# Minibinder interface with a putative iron-siderophore ABC transporter

The target was the ATP-binding protein of a putative iron-siderophore ABC transporter from Tissierellia.

Target sequence: MNHLDEPLNNLDMKHSVEIMKTLRRLVDELGKTVGLVVHDINFASCYSDYVVILNNGRIAKEGGVDEIINKEILEDIYKIEFNIQDIKNNRICVYY

Starting binder: MIIAIMLGNGESEAEEPEPIFDEGLGMPIGIFDNDPESEEERIRRVRREQVKLAREYERLLNQ

Folding the sequences together gives this model.
């Protein structure tokens, strides 16, 4: 059975957002540095300070979040069209 | 693979928290103290360690 868990995807999204917010507070309030792998560029855009994009084990691009969340950069990396929208103090990457 | 890094100010009074395994994200979360080093050196260290954690986690899941 290869069909994986649409109901769990909804729970994963809620937990993912809660975890990202908790980590952001840990960083902001306690001064720690946090590293994690994310599967959605929008989690990196909304919550991180620095982004590393790896392709085949090599760094394709890295930099501060404001530098990396950029139409031209993301289109070059992912080879699809991107549009960057500013919504409620977040830059949201839309890719059609 | 996308590594997100959140950079704190280096002044921590808290105890070392336990690593967090989050089923929603599927990868371990690295929590690091700020060593006396440049920001670029810290980013490089955190990136290296996070890759190691991710690879070890994947190895354990494949047992």

All structures, and the effect of each mutation on binding, were predicted by computer rather than measured.

## Contacts around the target's Thr33 and Asp49

Step 1 combined L7I and I29L. Binder Leu7 had rested against the target's Asp49 and hydrogen-bonded to it through the backbone, while Ile29 touched the target's Leu23 and Leu36. The variant's complex was predicted to be weaker than that of the working design, which was still the starting binder. Ile7 kept its contacts and added a backbone bond to target Arg24, but Leu29 no longer reached Leu23. The different branching may have spoiled a hydrophobic fit.

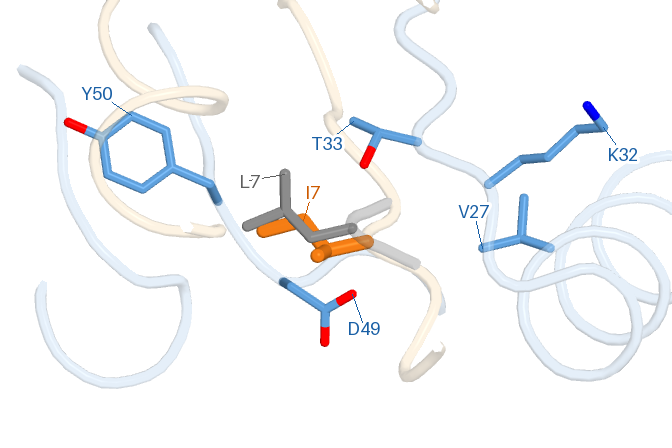
L7I beside target Val27, Lys32, Thr33, Asp49 and Tyr50, with the old side chain gray, the new one orange and target residues blue. Here and below, any dashes link polar atoms that lie close in one sampled model; the text follows the consensus of the predictions, so the two can differ.

Step 2 paired E15D with F32M. Binder Glu15 had no stable contact, whereas Phe32 lay against target Thr33 and shared a backbone bond with it. Carrying these mutations, the binder was greatly impaired in predicted binding. Asp15 stayed unengaged, Met32 only grazed the target, and binder Gly30 lost its backbone bond to target Gly35. The ring had probably helped hold this third strand in place.

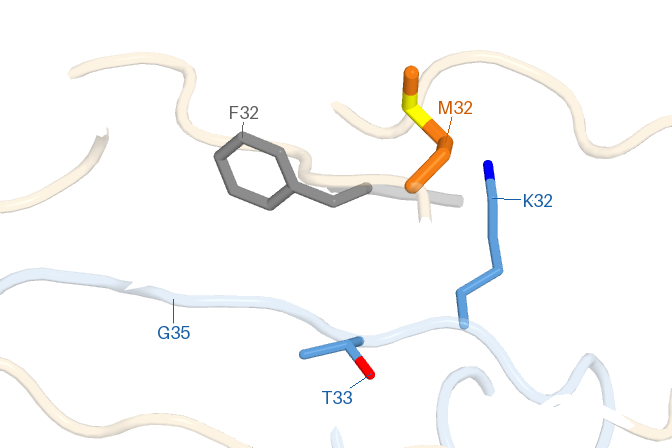
F32M near target Lys32, Thr33 and Gly35.

Step 3 tried E23D, at a loop position without lasting contacts, and F32Y, at the ring on target Thr33. Predicted affinity was roughly at parity, and the working design was retained. Asp23 brushed target His39, and Tyr32 preserved both interactions with Thr33, consistent with an aromatic ring suiting this site.

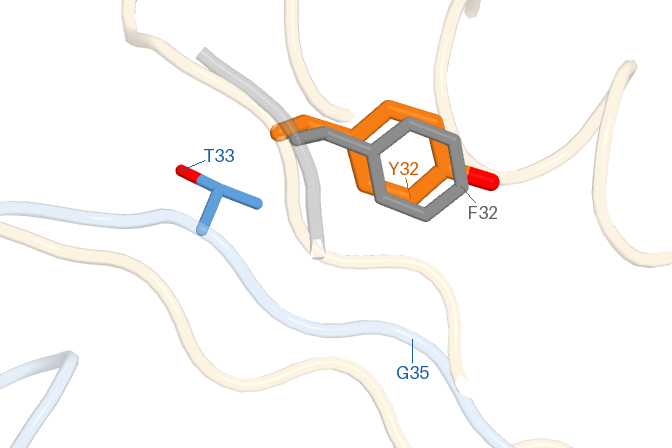
F32Y with target Thr33 and Gly35.

Step 4 introduced L7N, M27L and F32S, replacing residues that touched the target's Asp49, Val37 and Thr33, respectively. The variant was expected to fall short of the working design. The binder shifted, and although Asn7 hydrogen-bonded to target Arg24, Thr33 and Asp49, Leu27 and Ser32 made no steady contact. The new polar bonds apparently could not offset a loosened third strand.

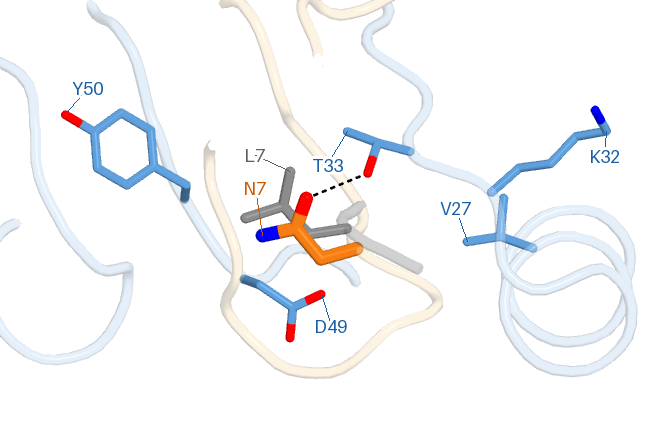
L7N among target Val27, Lys32, Thr33, Asp49 and Tyr50.

## The target's strands and their flanking loops

Step 5 made I3F, I29M and R47H. Binder Ile3 had bonded to the backbone of target Val52 and touched Leu54, and Ile29 had contacted target Leu23 and Leu36. Arg47 had lain on target Val52 and Ile59, forming a salt bridge with Glu62. These mutations lowered the computed affinity. In a shifted pose, Phe3 touched more of the target, but Met29 disengaged and His47 kept only a hydrogen bond to Glu62. Histidine, shorter and mostly uncharged, probably replaced arginine poorly.

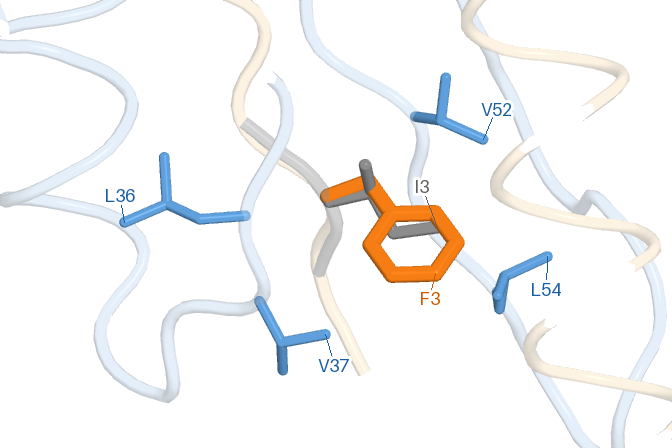
I3F with target Leu36, Val37, Val52 and Leu54.

Step 6 combined N9L, P17E and V51W at positions that only skimmed the target's Gly31, Lys32 and Leu54. The modelled complex was far weaker than the working design's. No reliable pose emerged, so contacts could not explain the loss, though the bulky tryptophan may have crowded the binder's helix.

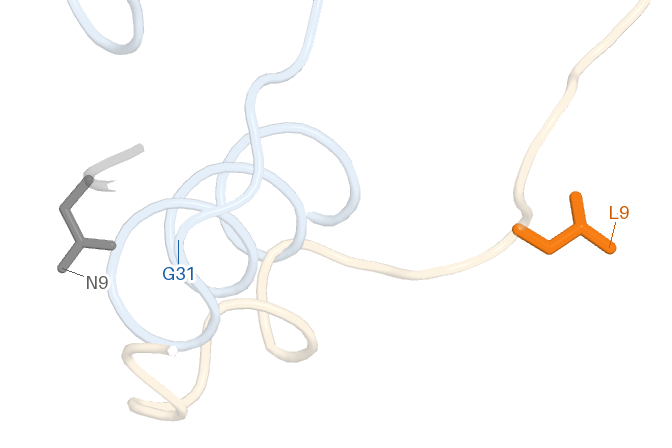
N9L near target Gly31, with the variant overlaid on the earlier design's pose.

Step 7 tested I5F, N34S and I43D. Binder Ile5 had backbone bonds to target Asp49 and Tyr50, and both it and Ile43 leaned on Tyr50. Asn34 had hydrogen-bonded to target Gly31 and Thr33. Predicted binding was impaired. The binder moved, and Phe5 added a contact with target Gly35, while Ser34 and Asp43 lost their hold. Serine was probably too short, and aspartate a poor partner for the tyrosine ring.

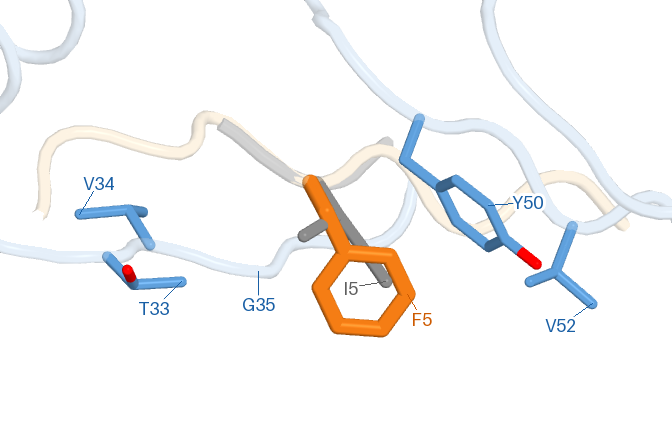
I5F with target Thr33, Val34, Gly35, Tyr50 and Val52.

Step 8 brought together M27E, F32Q and A54G. Binder Met27 had touched target Val37, Ala54 had grazed it, and Phe32 had covered target Thr33. The result was a loss in predicted affinity. The pose changed, none of the new residues held a contact, and binder Ile29 left both target leucines. Polar replacements probably undermined the third strand's packing, and glycine can destabilize a helix.

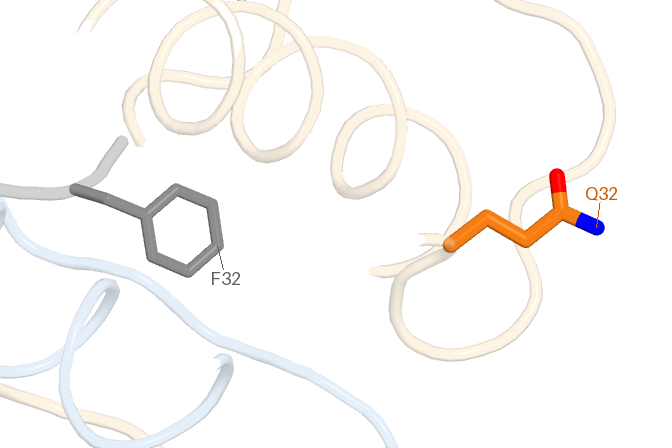
F32Q, with the old binder overlaid on the new pose and no target residue close enough to draw.

Step 9 made I5L, D22L and Q50M. Binder Ile5 had sat on target Tyr50, Asp22 on Ile19, and Gln50 on Gly35 and Leu36. The variant was expected to surpass the working design, and it took over that role. Leu5 and Met50 kept the old contacts, while Leu22 had no steady partner. Binder Pro28 gained a backbone bond to target Val37, and Met6 reached Leu36. Methionine may have suited the nonpolar surface better than glutamine, but no mutation was tested alone.

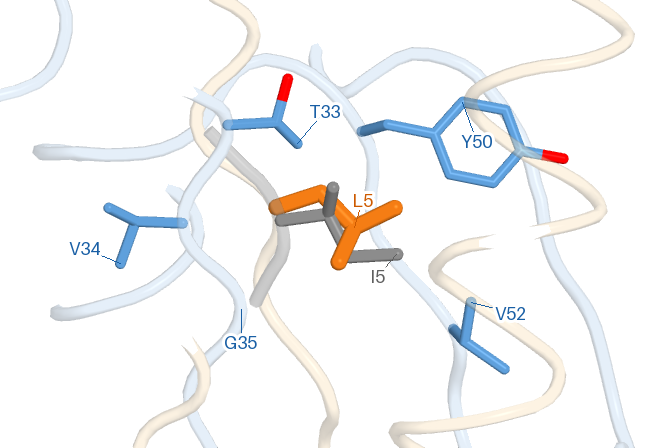
I5L with target Thr33, Val34, Gly35, Tyr50 and Val52.

## Strand pairing and side-chain packing

Step 10 introduced A4E and L5P into the binder's first strand. Ala4 had bonded to the backbone of target Leu36 and touched Ala44, while Leu5 paired with target Asp49 and Tyr50. The mutations sharply lowered predicted affinity. The binder shifted, both positions disengaged, and Met1 and Ile2 lost their backbone bonds too. Proline lacks the amide hydrogen used in strand pairing, and glutamate probably fitted badly in alanine's nonpolar site.

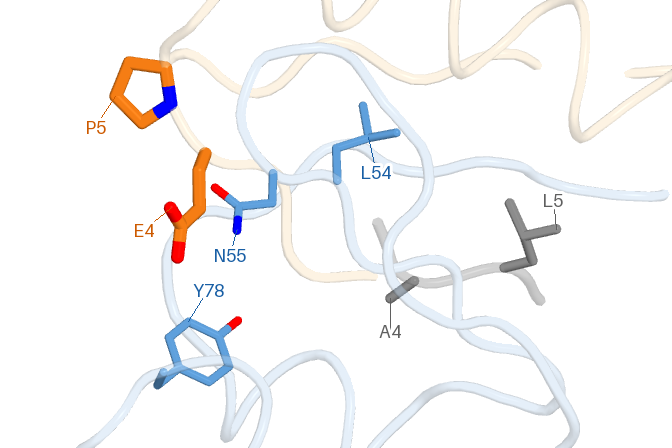
A4E and L5P with target Leu54, Asn55 and Tyr78, the old binder overlaid on the new pose.

Step 11 combined L7I, L25F and D33V. Binder Leu7 had contacted target Asp49, Leu25 had touched target His15, Ser16 and Ile19, and Asp33 had formed a salt bridge with target Lys32. The complex was predicted to be much weaker than the working design's. Ile7 retained its contacts, Phe25 moved to target Pro7, and Val33 made a backbone bond to target Thr33. Losing the charge pair and the helix contacts may both have mattered.

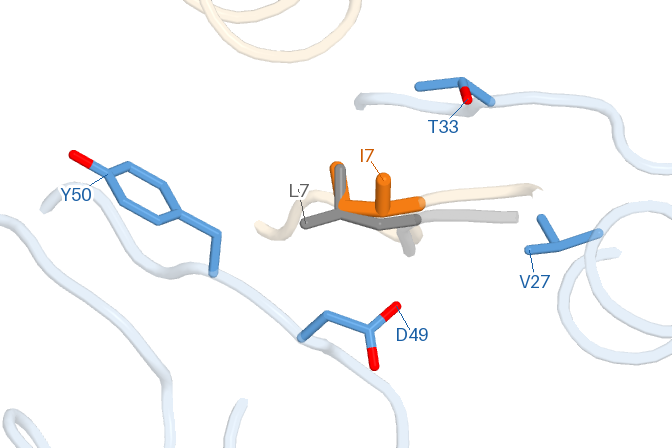
L7I with target Val27, Thr33, Asp49 and Tyr50.

Step 12 paired I29T with R42S. Binder Ile29 had spanned target Leu23 and Leu36, and Arg42 had hydrogen-bonded to target Thr33. Carrying both, the binder was severely impaired in computed binding. Thr29 touched only Leu36, Ser42 made no stable contact, and binder Met6 slipped off target Val34 and Leu36. Like leucine and methionine before it, threonine missed Leu23, suggesting that isoleucine's shape mattered.

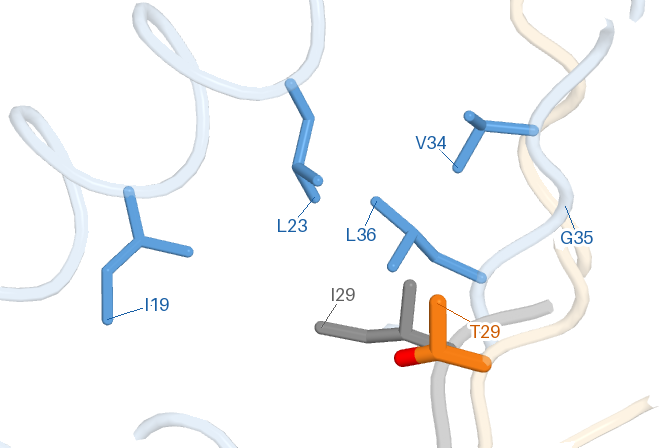
I29T with target Ile19, Leu23, Val34, Gly35 and Leu36.

Step 13 tried A4V, L5Y and G26N. Binder Ala4 had touched target Ala44, Leu5 had rested on Tyr50, and Gly26 had grazed target Asn9. Predicted affinity showed a large loss. Val4 and Tyr5 kept the backbone pairing and touched more residues, but Asn26 made no steady contact and binder Met6 again left target Val34 and Leu36. The extra bulk may have disturbed neighboring packing, or the turn into the third strand may have needed glycine.

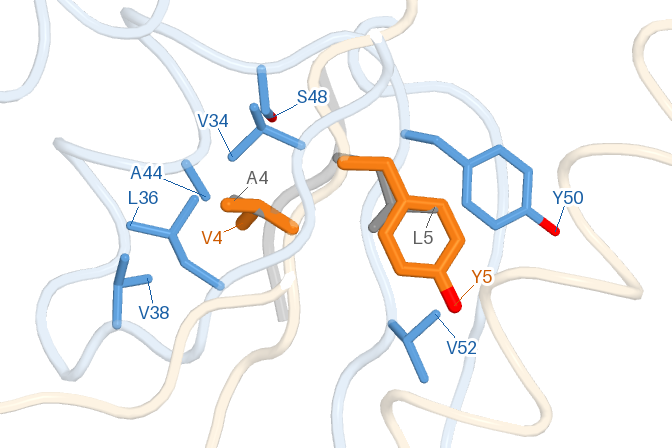
A4V and L5Y with target Val34, Leu36, Val38, Ala44, Ser48, Tyr50 and Val52.

Step 14 made L7T, E11R and I43V. Binder Leu7 had lain against target Asp49, Glu11 had brushed Gly31, and Ile43 had touched Tyr50. The variant was expected to bind less well than the working design. Thr7 traded packing for a further hydrogen bond to Asp49, Arg11 had no stable partner, and Val43 stayed on Tyr50. Binder Gly8 lost its backbone bond to target Lys32, so the end of the first strand may have loosened.

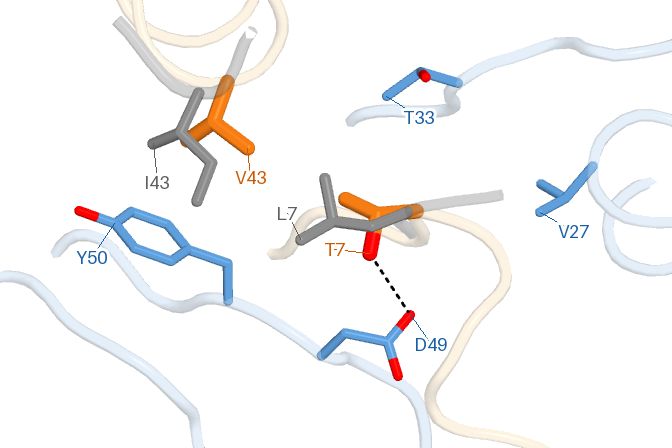
L7T and I43V with target Val27, Thr33, Asp49 and Tyr50.

## The binder's helix, strands and loops

Step 15 combined L5W, R42L and R55K. Binder Leu5 had packed against target Tyr50, while Arg42 and Arg55 had hydrogen-bonded to target Thr33 and the backbone of Gly57. These mutations greatly lowered predicted affinity. The pose was too uncertain to reveal a cause, although tryptophan may have been too large and leucine could not replace arginine's side-chain bond.

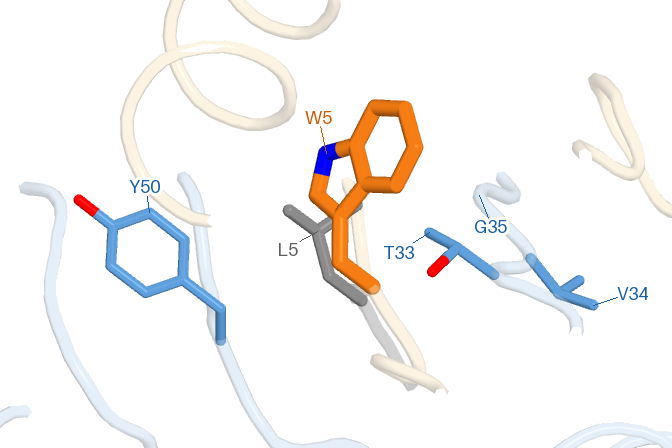
L5W with target Thr33, Val34, Gly35 and Tyr50.

Step 16 introduced P28A and Y57F. Binder Pro28 had touched target Val37 and shared a backbone bond with it, while Tyr57 only skimmed Val37 and His39. The complex was predicted to be tighter, and the variant became the working design. Ala28 kept both interactions, Phe57 settled onto Val37, and binder Met27 reached target Ser16 and Met20. Removing proline may have eased strand pairing, and removing the hydroxyl may have favored nonpolar packing.

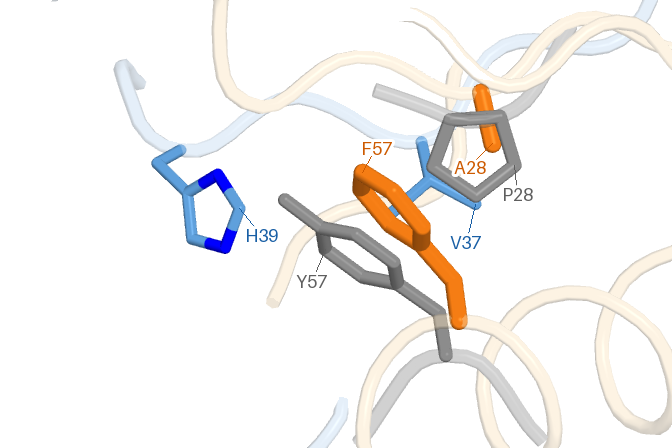
P28A and Y57F with target Val37 and His39.

Step 17 changed loop positions with N9E, E23P and D35R. Binder Asn9 had grazed target Gly31, and Glu23 and Asp35 had no steady contacts. Predicted binding improved, and the mutations were kept. The new residues engaged the target no more than the old, although binder Met6 regained target Val34 and Asn34 bonded to the backbone of target Thr33. Their own contacts did not explain the gain, which may have come from loop conformation.

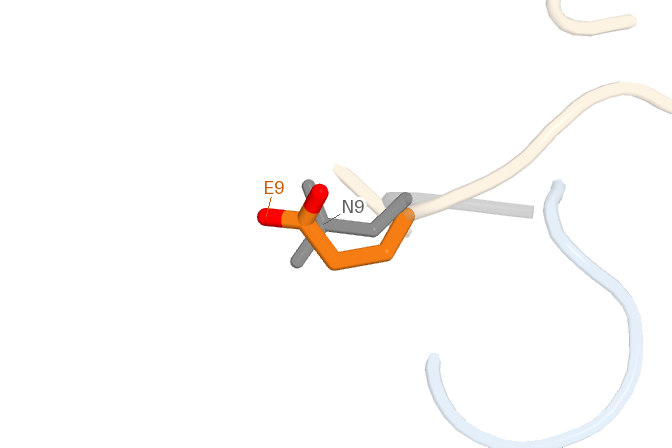
N9E, with no target residue close enough to draw.

## The complex as a whole

The best design came from step 17 and carried I5L, N9E, D22L, E23P, P28A, D35R, Q50M and Y57F. Its modelled interface was confident, and it was predicted to bind far better than the starting binder.

Final binder: MIIALMLGEGESEAEEPEPIFLPGLGMAIGIFDNRPESEEERIRRVRREMVKLAREFERLLNQ

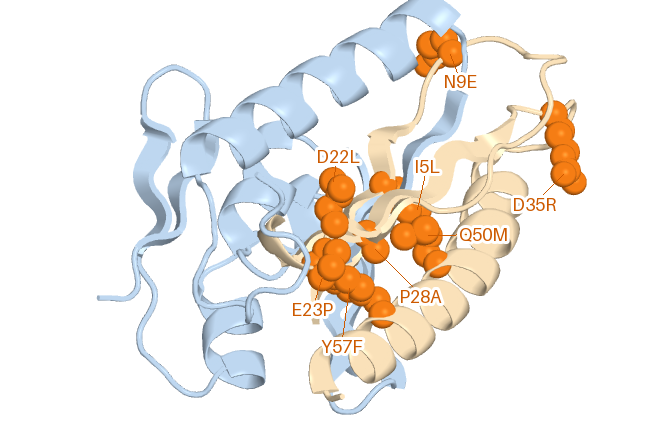
The final complex, with the target pale blue, the binder pale orange and side chains that differ from the start as orange spheres.

The predictions favored backbone pairing of binder residues 1–8 with the target's Lys32–Val38 and Asp49–Leu54 segments, and of binder residues 28, 30 and 32 with target Val37, Gly35 and Thr33. Nonpolar binder side chains supported this: small Ala4 by target Ala44, medium-sized Leu5 and Ile43 on Tyr50, Met6 and Ile29 on Leu23, Met50 on Leu36, and Phe57 on Val37. Binder position 32 suited phenylalanine or tyrosine, and position 7 fared best as leucine. The favored polar links joined binder Asp33 to target Lys32, Asn34 and Arg42 to Thr33, and Arg47 to Glu62.

Since mutations always came in groups, individual preferences remained inferences. The predictions argued against proline or aromatic rings at binder position 5, enlarging Ala4, replacing Ile29, losing the ring at 32, and putting acidic residues at 27 or 43.